Mutating an antibody Fv against the response regulator YesN

The target was YesN, a two-component response regulator from Bacillales, or possibly one domain of it: MIKLLIVDDEQIERDAMKAILQRSFPQLIIELAKNGKIAIEKSQVFKPDVMLMDIKMPGMSGLEAIERISEDSSNIKFIMVTAYDSYDYARSAIKLGVRDYLLKPSKLSEIKEIVGKVLNEIEIERSKMNQFTN

The starting Fv, numbered sequentially along each chain, was: VH: QVQLVQSGAEVKKPGASVKVSCKASGYTFIKYPIHWVRQAPGQGLEWMGWIYPKNGNTNYTQMFQGRVTMTRDTSISTAYMEVSRLRSDDTAVYYCARFALESDKGDDSDVWGKGTTVTVSS VL: QSALTQPPSASGSPGQSVTISCTGTSSDSRSGRFISWYQQHPGKAPKLMIYEVSKRHSGVPDRFSGSKSGNTASLTVSGLQAEDEADYYCSSIQFSMAWVFGGGTKLTVL

This is the structural model for those sequences.
């Protein structure tokens, strides 16, 4: 089972994304966080394999949250959710080893493709790890 | 001074694997992704992927997904790139590089290894 | 898709100017500021010349300049010199945080 955390300050956005991902990938375990502080807490308790991180949030930005989480956890794959005009955010994301982007407004097909690719990479990595532990 | 020092040339048979090392010095290894770029004889540059040494996260070109593994050992500031199930068209020079995107560092910049020649004999 | 298209060759006489184009084939406008240009002489690793569309890397002569219009980036080499004969690659960051290089342009100084 792959664990995914959705981080977005807007409830409508969090709930919509959860519904899309749950339908598209029924075997995901999905939790929600409404801000960067809760995302940091859940990174340690829920221990997600994947985070969808909205960049612009009140208080702690998604970039700041990723940076802090990366210091404490070495295996979380980050997918940023960002607006069209995001050159400076993309530069910062590259420096933080962010895996991919979802652009707002996101099409259903783009969400499925980008998240599906990251989930497939996790499955491949887990397959290799199981081979070495057997 | 900032350097990336790569392991020496390799000759392999089809079906084998190769693992190239890239040792960093002169900067904080875990701060920047390490990219791997290959170049077949007479061909252009081909991006293979990156590894972020701080957390070990990787991003591979789809063509190499399932055949490439990028790893690192932060205790010796070294990145590794392994290609399995080698084919003759994997014959190339393999570069490791740190790409300059730092606006806060000005032109503090690209660092490339000298390349590792991998020859896959048929 | 996501390829960067360069002409395979370009040429000019000493003292002239040459412009090498790099055209994105996708609708990915978000990578528009992450255009770089590399020079590669035979047997050597690529050398960064231009980053962020138009910023010269330290030590690069001001006769090398970069620009962008729409989905096409351009490297202009003015006052051509013999040592400018090399392969030139553009690069960009694509949608999936993947890097891409153009196919390369062999610049010949006549």
């Amino acid at each position: 089972m792959i664990k995914l955390l959705i981080v977005d300050d807007e409830q409508i956005e969090r709930d919509a994304m959860k519904a899309i991902l749950q339908r598209s990938f029924p075997q995901l375990i999905i939790e929600l966080a409404k801000n960067g502080k809760i995302a940091i807490e859940k990174s340690q308790v829920f221990k997600p394999d994947v985070m969808l991180m909205d960049i612009k949030m009140p208080g702690m930005s998604g970039l700041e949250a990723i940076e802090r989480i990366s210091e404490d956890s070495s295996n979380i794959k980050f997918i940023m959710v960002t607006a069209y005009d995001s050159y400076d955010y993309a530069r910062s994301a590259i420096k933080l080893g962010v895996r991919d982007y979802l652009l707002k407004p996101s099409k259903l097909s783009e969400i499925k493709e980008i998240v599906g690719k990251v989930l497939n990479e996790i499955e491949i990595e887990r397959s290799k790890m199981n081979q070495f532990t057997n | 001074q900032v350097q990336l020092v790569q392991s020496g040339a390799e000759v392999k048979k089809p079906g084998a694997s190769v693992k190239v090392s890239c040792k960093a010095s002169g900067y904080t290894f875990i701060k920047y992704p390490i990219h791997w770029v290959r170049q077949a004889p007479g061909q252009g540059l081909e991006w293979m992927g990156w590894i972020y040494p701080k957390n070990g996260n990787t991003n591979y070109t789809q063509m190499f997904q399932g055949r490439v593994t990028m790893t690192r050992d932060t205790s010796i500031s070294t990145a590794y790139m392994e290609v399995s199930r080698l084919r003759s068209d994997d014959t190339a020079v393999y570069y490791c590089a740190r790409f300059a995107l730092e606006s806060d560092k000005g032109d503090d910049s690209d660092v490339w290894g000298k390349g590792t020649t991998v020859t896959v004999s048929s | 898709q996501s390829a960067l298209t360069q002409p395979p060759s370009a040429s000019g006489s000493p003292g002239q100017s040459v412009t090498i184009s790099c055209t994105g084939t996708s609708s990915d406008s978000r990578s528009g500021r992450f255009i770089s240009w590399y020079q590669q002489h035979p047997g050597k690793a690529p050398k960064l010349m231009i980053y962020e569309v138009s910023k010269r890397h330290s030590g690069v002569p001001d006769r090398f300049s970069g620009s962008k219009s729409g989905n096409t980036a351009s490297l202009t080499v003015s006052g051509l010199q013999a040592e400018d004969e090399a392969d030139y690659y553009c690069s960009s960051i694509q949608f999936s945080m993947a890097w891409v290089f153009g196919g390369g342009t062999k610049l010949t100084v006549l």

All structures and binding outcomes here were predicted from modeled interfaces, and none was measured.

1. The first mutant had tyrosine in place of both heavy-chain Asn57, which hydrogen-bonded to the backbone of target Ile76, and light-chain Arg33, which lay against target Tyr87. It was strongly disfavored by the calculation. No reliable complex emerged to show which tyrosine was responsible, and the starting Fv remained the working design.

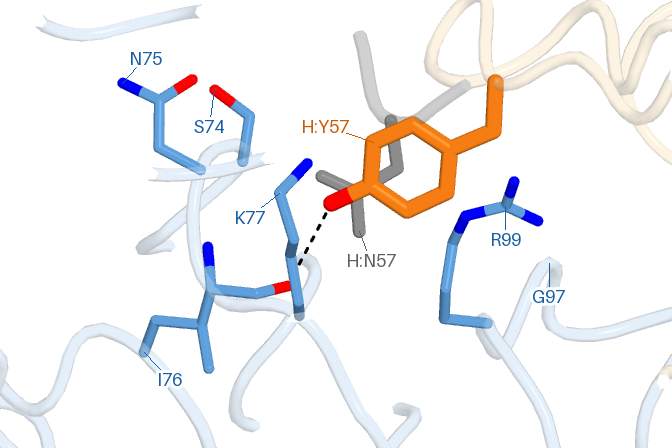
Tyrosine (orange) in place of heavy-chain Asn57 (gray), with target residues including Ile76 and Lys77 (blue). Here and below, any dashes link polar atoms that lie close in one sampled model; the text counts only contacts that most of the models share.

2. Asparagine went in place of heavy-chain Gly56, which had no steady contact, and lysine in place of light-chain Ser96, which grazed target Arg99, Asp100 and Lys117. The pair came out far behind in the prediction. No binding mode was settled; lysine may have been repelled by the nearby positive charges, or the loop may have needed glycine's flexibility.

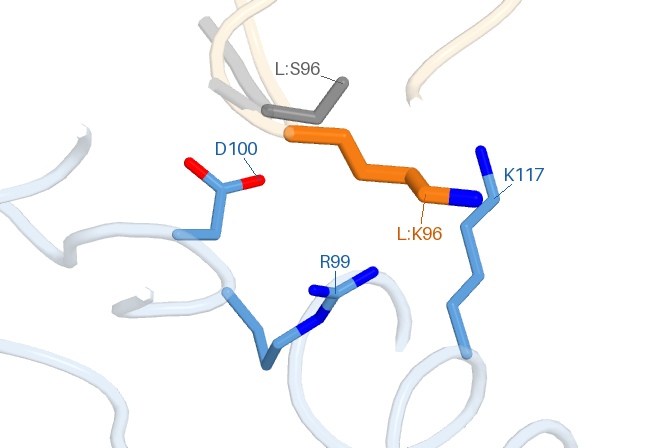
Lysine in place of light-chain Ser96, with target Arg99, Asp100 and Lys117.

3. Glutamine in place of heavy-chain Glu102, a salt-bridge partner of target Lys95, came with phenylalanine in place of light-chain Arg33, beside target Tyr87, and histidine in place of light-chain Ser96, near target Asp100. This mutant was predicted to bind more tightly and became the working design. The glutamine met target Arg91, and the phenylalanine stayed on Tyr87. The histidine hydrogen-bonded to target Asp100 and Glu113, made a backbone hydrogen bond with Arg99, and reached Ile114 and Lys117. Filling that site plausibly helped, although the three mutations were not separated.

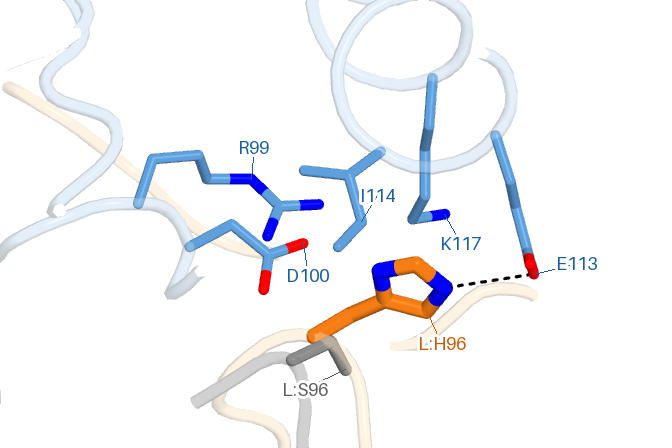
Histidine in place of light-chain Ser96, with target Arg99, Asp100, Glu113 and Lys117.

4. Asparagine was put in place of heavy-chain Asp108, which brushed target Lys95, and glutamate in place of light-chain Met97, which rested on target Ala93, Ile94 and Arg99 through Tyr101. The combination was predicted to be very harmful. It gave no dependable structure, perhaps because a negative charge suited neither the nonpolar patch nor target Asp100.

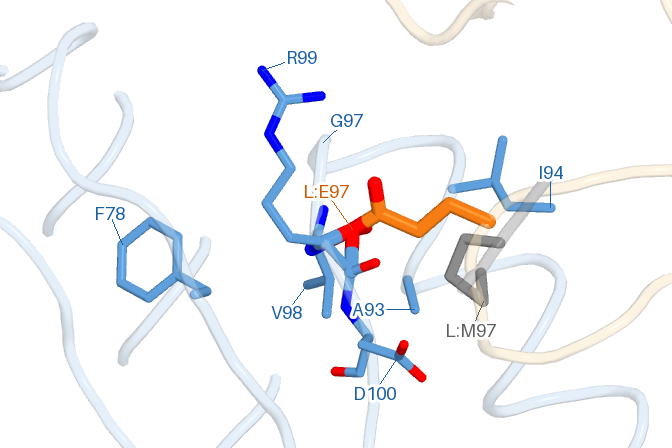
Glutamate in place of light-chain Met97, with target Ala93, Ile94 and Asp100.

5. This mutant carried tyrosine in place of heavy-chain Ser103, which lacked a steady partner, glycine in place of light-chain Arg30, which hydrogen-bonded to the backbone of target Tyr101, and serine in place of light-chain His96, which bonded around target Asp100. The calculation heavily disfavored it. The Fv could not be placed with confidence, and losing the histidine's network was one possible cause.

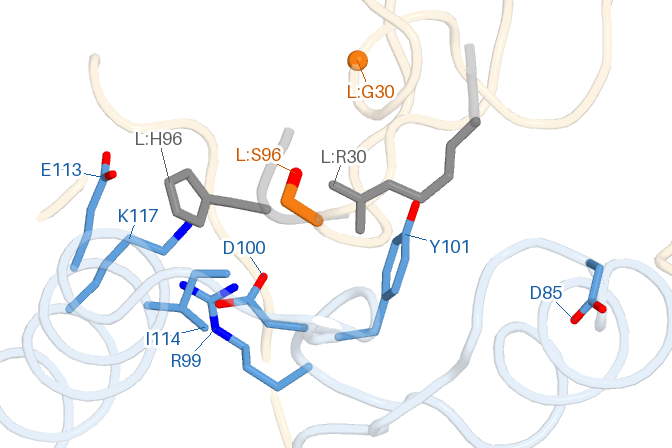
Serine and glycine in place of light-chain His96 and Arg30, with target Asp100, Tyr101 and Glu113.

6. Arginine went in place of both light-chain Phe33, on target Tyr87, and light-chain His96, among target Arg99, Asp100 and Lys117. Much weaker binding was predicted, with no credible complex. Arginine had been tolerated at 33 in the starting Fv, so charge repulsion at 96 seemed the likelier problem.

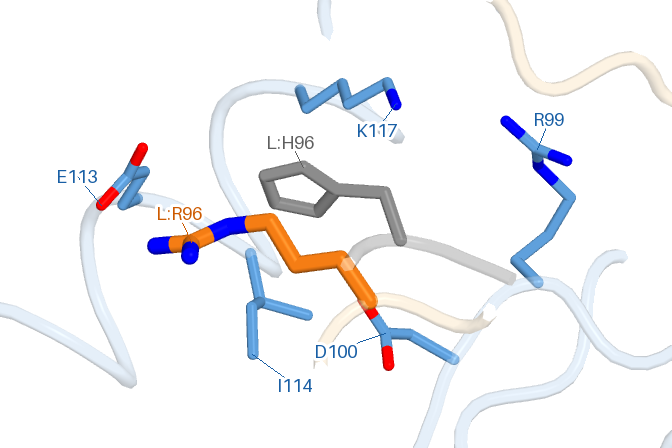
Arginine in place of light-chain His96, with target Arg99, Asp100 and Lys117.

7. Valine in place of heavy-chain Asn57, bonded to target Ile76, accompanied histidine in place of light-chain Phe33, on target Tyr87. The prediction put this mutant far behind. Valine only skimmed target Arg99, and histidine held no steady contact. A new salt bridge from light-chain Arg30 to target Asp100 apparently could not repay both losses.

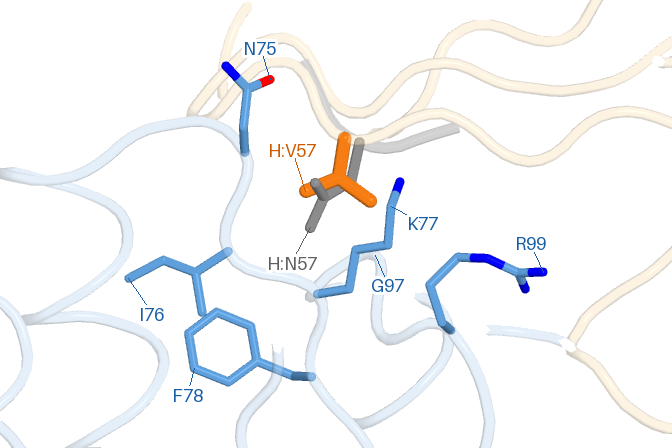
Valine in place of heavy-chain Asn57, with target Ile76 and Arg99.

8. Leucine was tried in place of heavy-chain Tyr32, which touched target Lys95, with alanine in place of light-chain Gln94, which had no lasting contact. Favored by the calculation, both mutations entered the working design. Leucine still touched Lys95, alanine gained no partner, and light-chain His96 lost its hydrogen bond to target Glu113, so the contacts did not explain the gain.

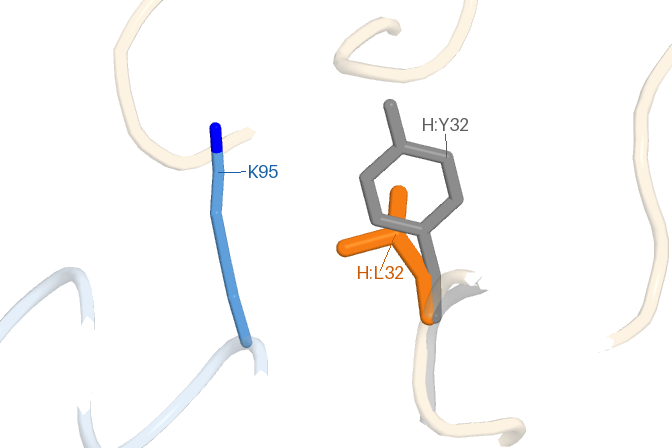
Leucine in place of heavy-chain Tyr32, with target Lys95.

9. The heavy chain received valine in place of Tyr52, which covered target Leu96 and Gly97, and tyrosine in place of Asn59, which hydrogen-bonded to target Arg99. Glutamate went in place of light-chain Ser29, bonded to target Asp85. The mutant was predicted to bind far more weakly. Valine scarcely reached the surface, tyrosine bonded to target Lys117 instead, and glutamate lost the Asp85 contact. Thinner packing and like-charge repulsion may both have contributed.

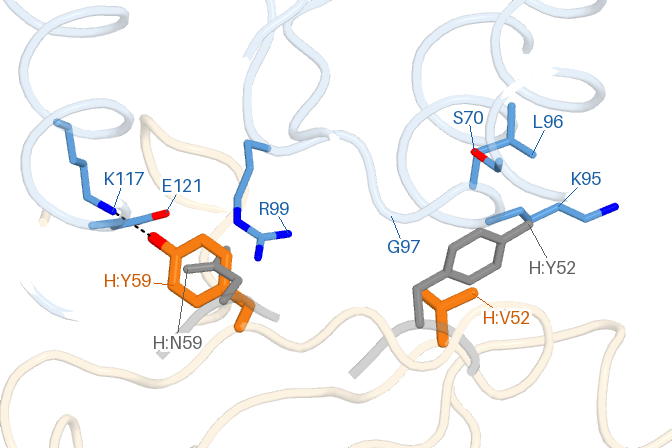
Valine and tyrosine in place of heavy-chain Tyr52 and Asn59, with target Leu96, Gly97, Arg99 and Lys117.

10. Arginine in place of light-chain Phe33, against target Ser86 and Tyr87, was paired with leucine in place of light-chain His96, bonded to target Arg99 and Asp100. Together they were predicted to be harmful. Arginine touched target Tyr87 and hydrogen-bonded to Tyr84, while leucine made backbone hydrogen bonds with Arg99 and Asp100. The cost may have come from losing histidine's side-chain bond, or from heavy-chain Trp50 leaving target Val98 and Arg99.

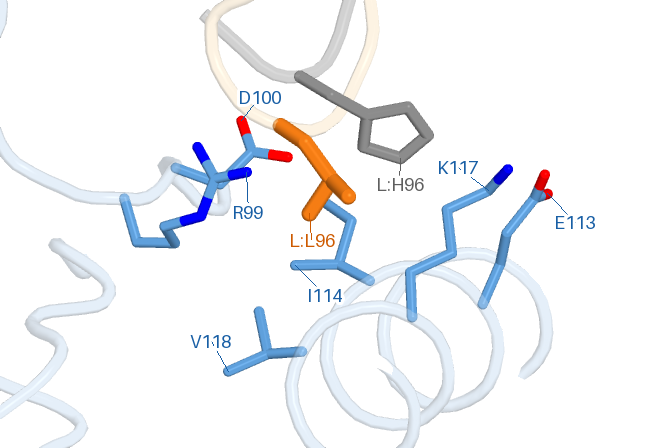
Leucine in place of light-chain His96, with target Arg99, Asp100 and Lys117.

11. Tryptophan went in place of heavy-chain Tyr52, over target Leu96 and Gly97, and serine in place of light-chain Arg30, against target Tyr101. This pair came out behind in the prediction. Tryptophan added a hydrogen bond to the backbone of target Ile94 and serine met target Tyr87, but heavy-chain Trp50 lost target Gly97 through Arg99. The larger ring may have displaced its neighbor.

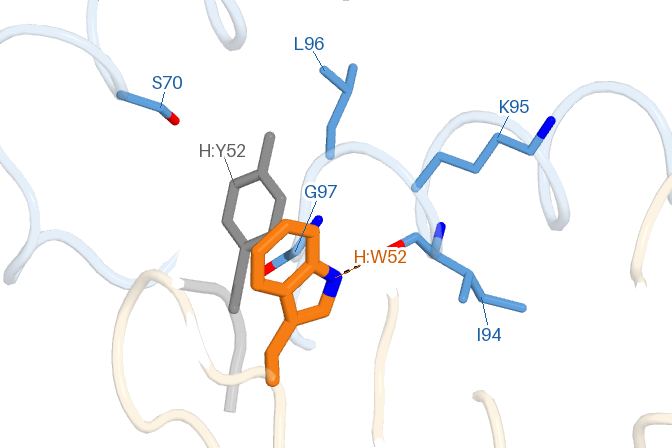
Tryptophan in place of heavy-chain Tyr52, with target Ile94 through Gly97.

12. The next mutant had tryptophan in place of both heavy-chain Leu101, which pressed on target Arg91 and Ile94, and light-chain His96, bonded to target Asp100. It was sharply disfavored by the calculation. No trustworthy arrangement resulted, suggesting that at least one site lacked room for so large a ring.

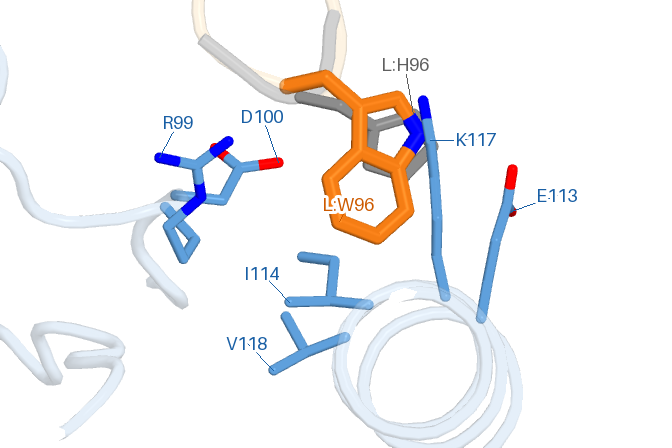
Tryptophan in place of light-chain His96, with target Asp100, Ile114 and Lys117.

13. Glutamine in place of heavy-chain Leu101 and valine in place of light-chain Met97 changed two partners of target Ile94; valine also went in place of light-chain Phe33, on target Ser86 and Tyr87. Weaker binding was predicted. Glutamine only brushed target Arg91 and Lys95, light-chain Val33 kept Tyr87 alone, and light-chain Val97 touched target Arg99 through Tyr101 but missed Ala93 and Ile94. Uncovering that nonpolar patch was a likely cost.

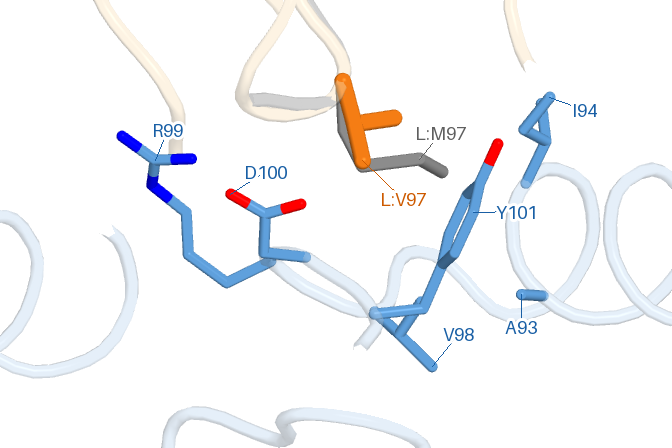
Valine in place of light-chain Met97, with target Ala93, Ile94 and Tyr101.

14. Histidine was put in place of heavy-chain Asn57, bonded to target Ile76, and isoleucine in place of light-chain Arg30, against target Tyr101. The pair was predicted to be harmless but no real help, and was not kept. Histidine lay against target Asn75 and Lys77, isoleucine had no steady partner, and heavy-chain Tyr52 gained a hydrogen bond to the backbone of target Lys95. New contacts seemingly balanced those lost.

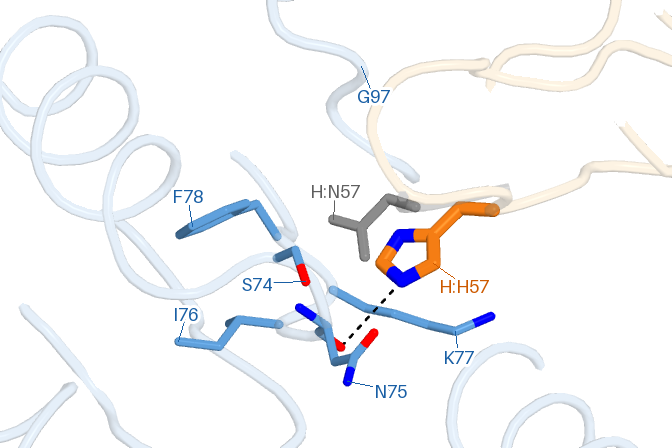
Histidine in place of heavy-chain Asn57, with target Asn75, Ile76 and Lys77.

15. Leucine went in place of both light-chain Ile35, which had no regular target contact, and light-chain Ile93, which touched target Ile94. The mutations were predicted to be helpful and joined the working design. Neither position changed partners, and light-chain His96 lost its packing against target Glu113 and Ile114. The contacts offered no explanation, though the loops may have settled differently.

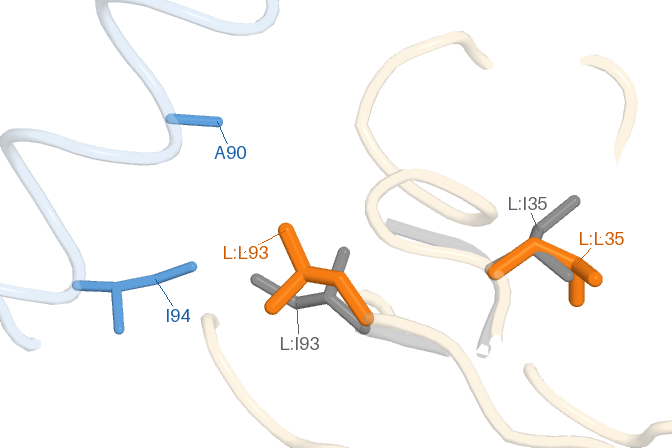
Leucines in place of light-chain Ile93 and Ile35, with target Ala90 and Ile94.

16. Tyrosine returned in place of heavy-chain Leu32, on target Lys95, with glutamate in place of light-chain Leu93, on target Ile94. The mutant fell far behind in the prediction. The Fv sat differently, with glutamate hydrogen-bonded to target Tyr101 and tyrosine out of steady contact. Because earlier designs had tolerated that tyrosine, a charge facing Ile94 was the more probable cause.

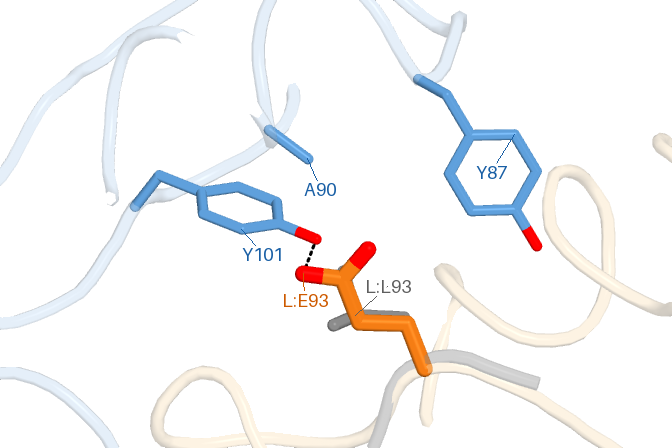
Glutamate in place of light-chain Leu93, with target Tyr87, Ala90 and Tyr101, and the old binder laid onto the new pose.

The best design was mutant 15, which came out far ahead of the start in the prediction and had a confidently modeled interface. It carried the new heavy-chain residues Leu32 and Gln102 and light-chain residues Phe33, Leu35, Leu93, Ala94 and His96.

Its sequence was: VH: QVQLVQSGAEVKKPGASVKVSCKASGYTFIKLPIHWVRQAPGQGLEWMGWIYPKNGNTNYTQMFQGRVTMTRDTSISTAYMEVSRLRSDDTAVYYCARFALQSDKGDDSDVWGKGTTVTVSS VL: QSALTQPPSASGSPGQSVTISCTGTSSDSRSGFFLSWYQQHPGKAPKLMIYEVSKRHSGVPDRFSGSKSGNTASLTVSGLQAEDEADYYCSSLAFHMAWVFGGGTKLTVL

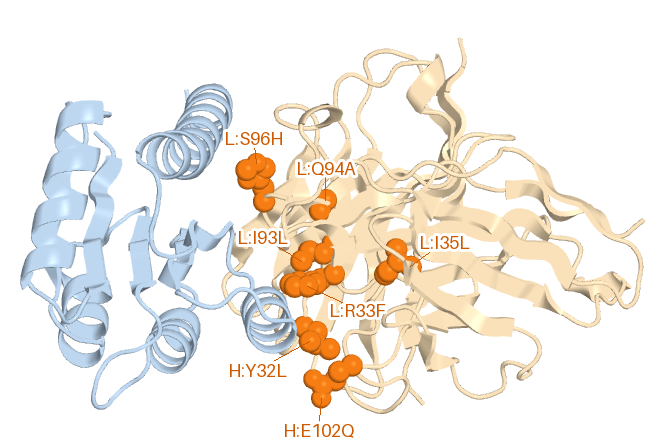
The final complex, with the target pale blue, the binder pale orange and side chains differing from the start as orange spheres.

The predictions favored nonpolar cover for target Ile94, supplied by heavy-chain Leu101 and light-chain Phe34, Leu93, Met97 and Trp99. They also favored aromatic packing on either side: light-chain Phe33 on target Tyr87, and heavy-chain Trp50 and Tyr52 around target Gly97. The preferred polar contacts joined light-chain His96 to target Asp100, and heavy-chain Asn57, Asn59 and Gln102 to target Ile76, Arg99 and Arg91, respectively, although histidine appeared tolerable at 57. Disfavored mutants carried negative charge at light-chain 93 or 97, lysine, arginine or tryptophan at light-chain 96, or a smaller or larger side chain at heavy-chain 52. Since mutations always came in combinations, each single-position preference remained an inference.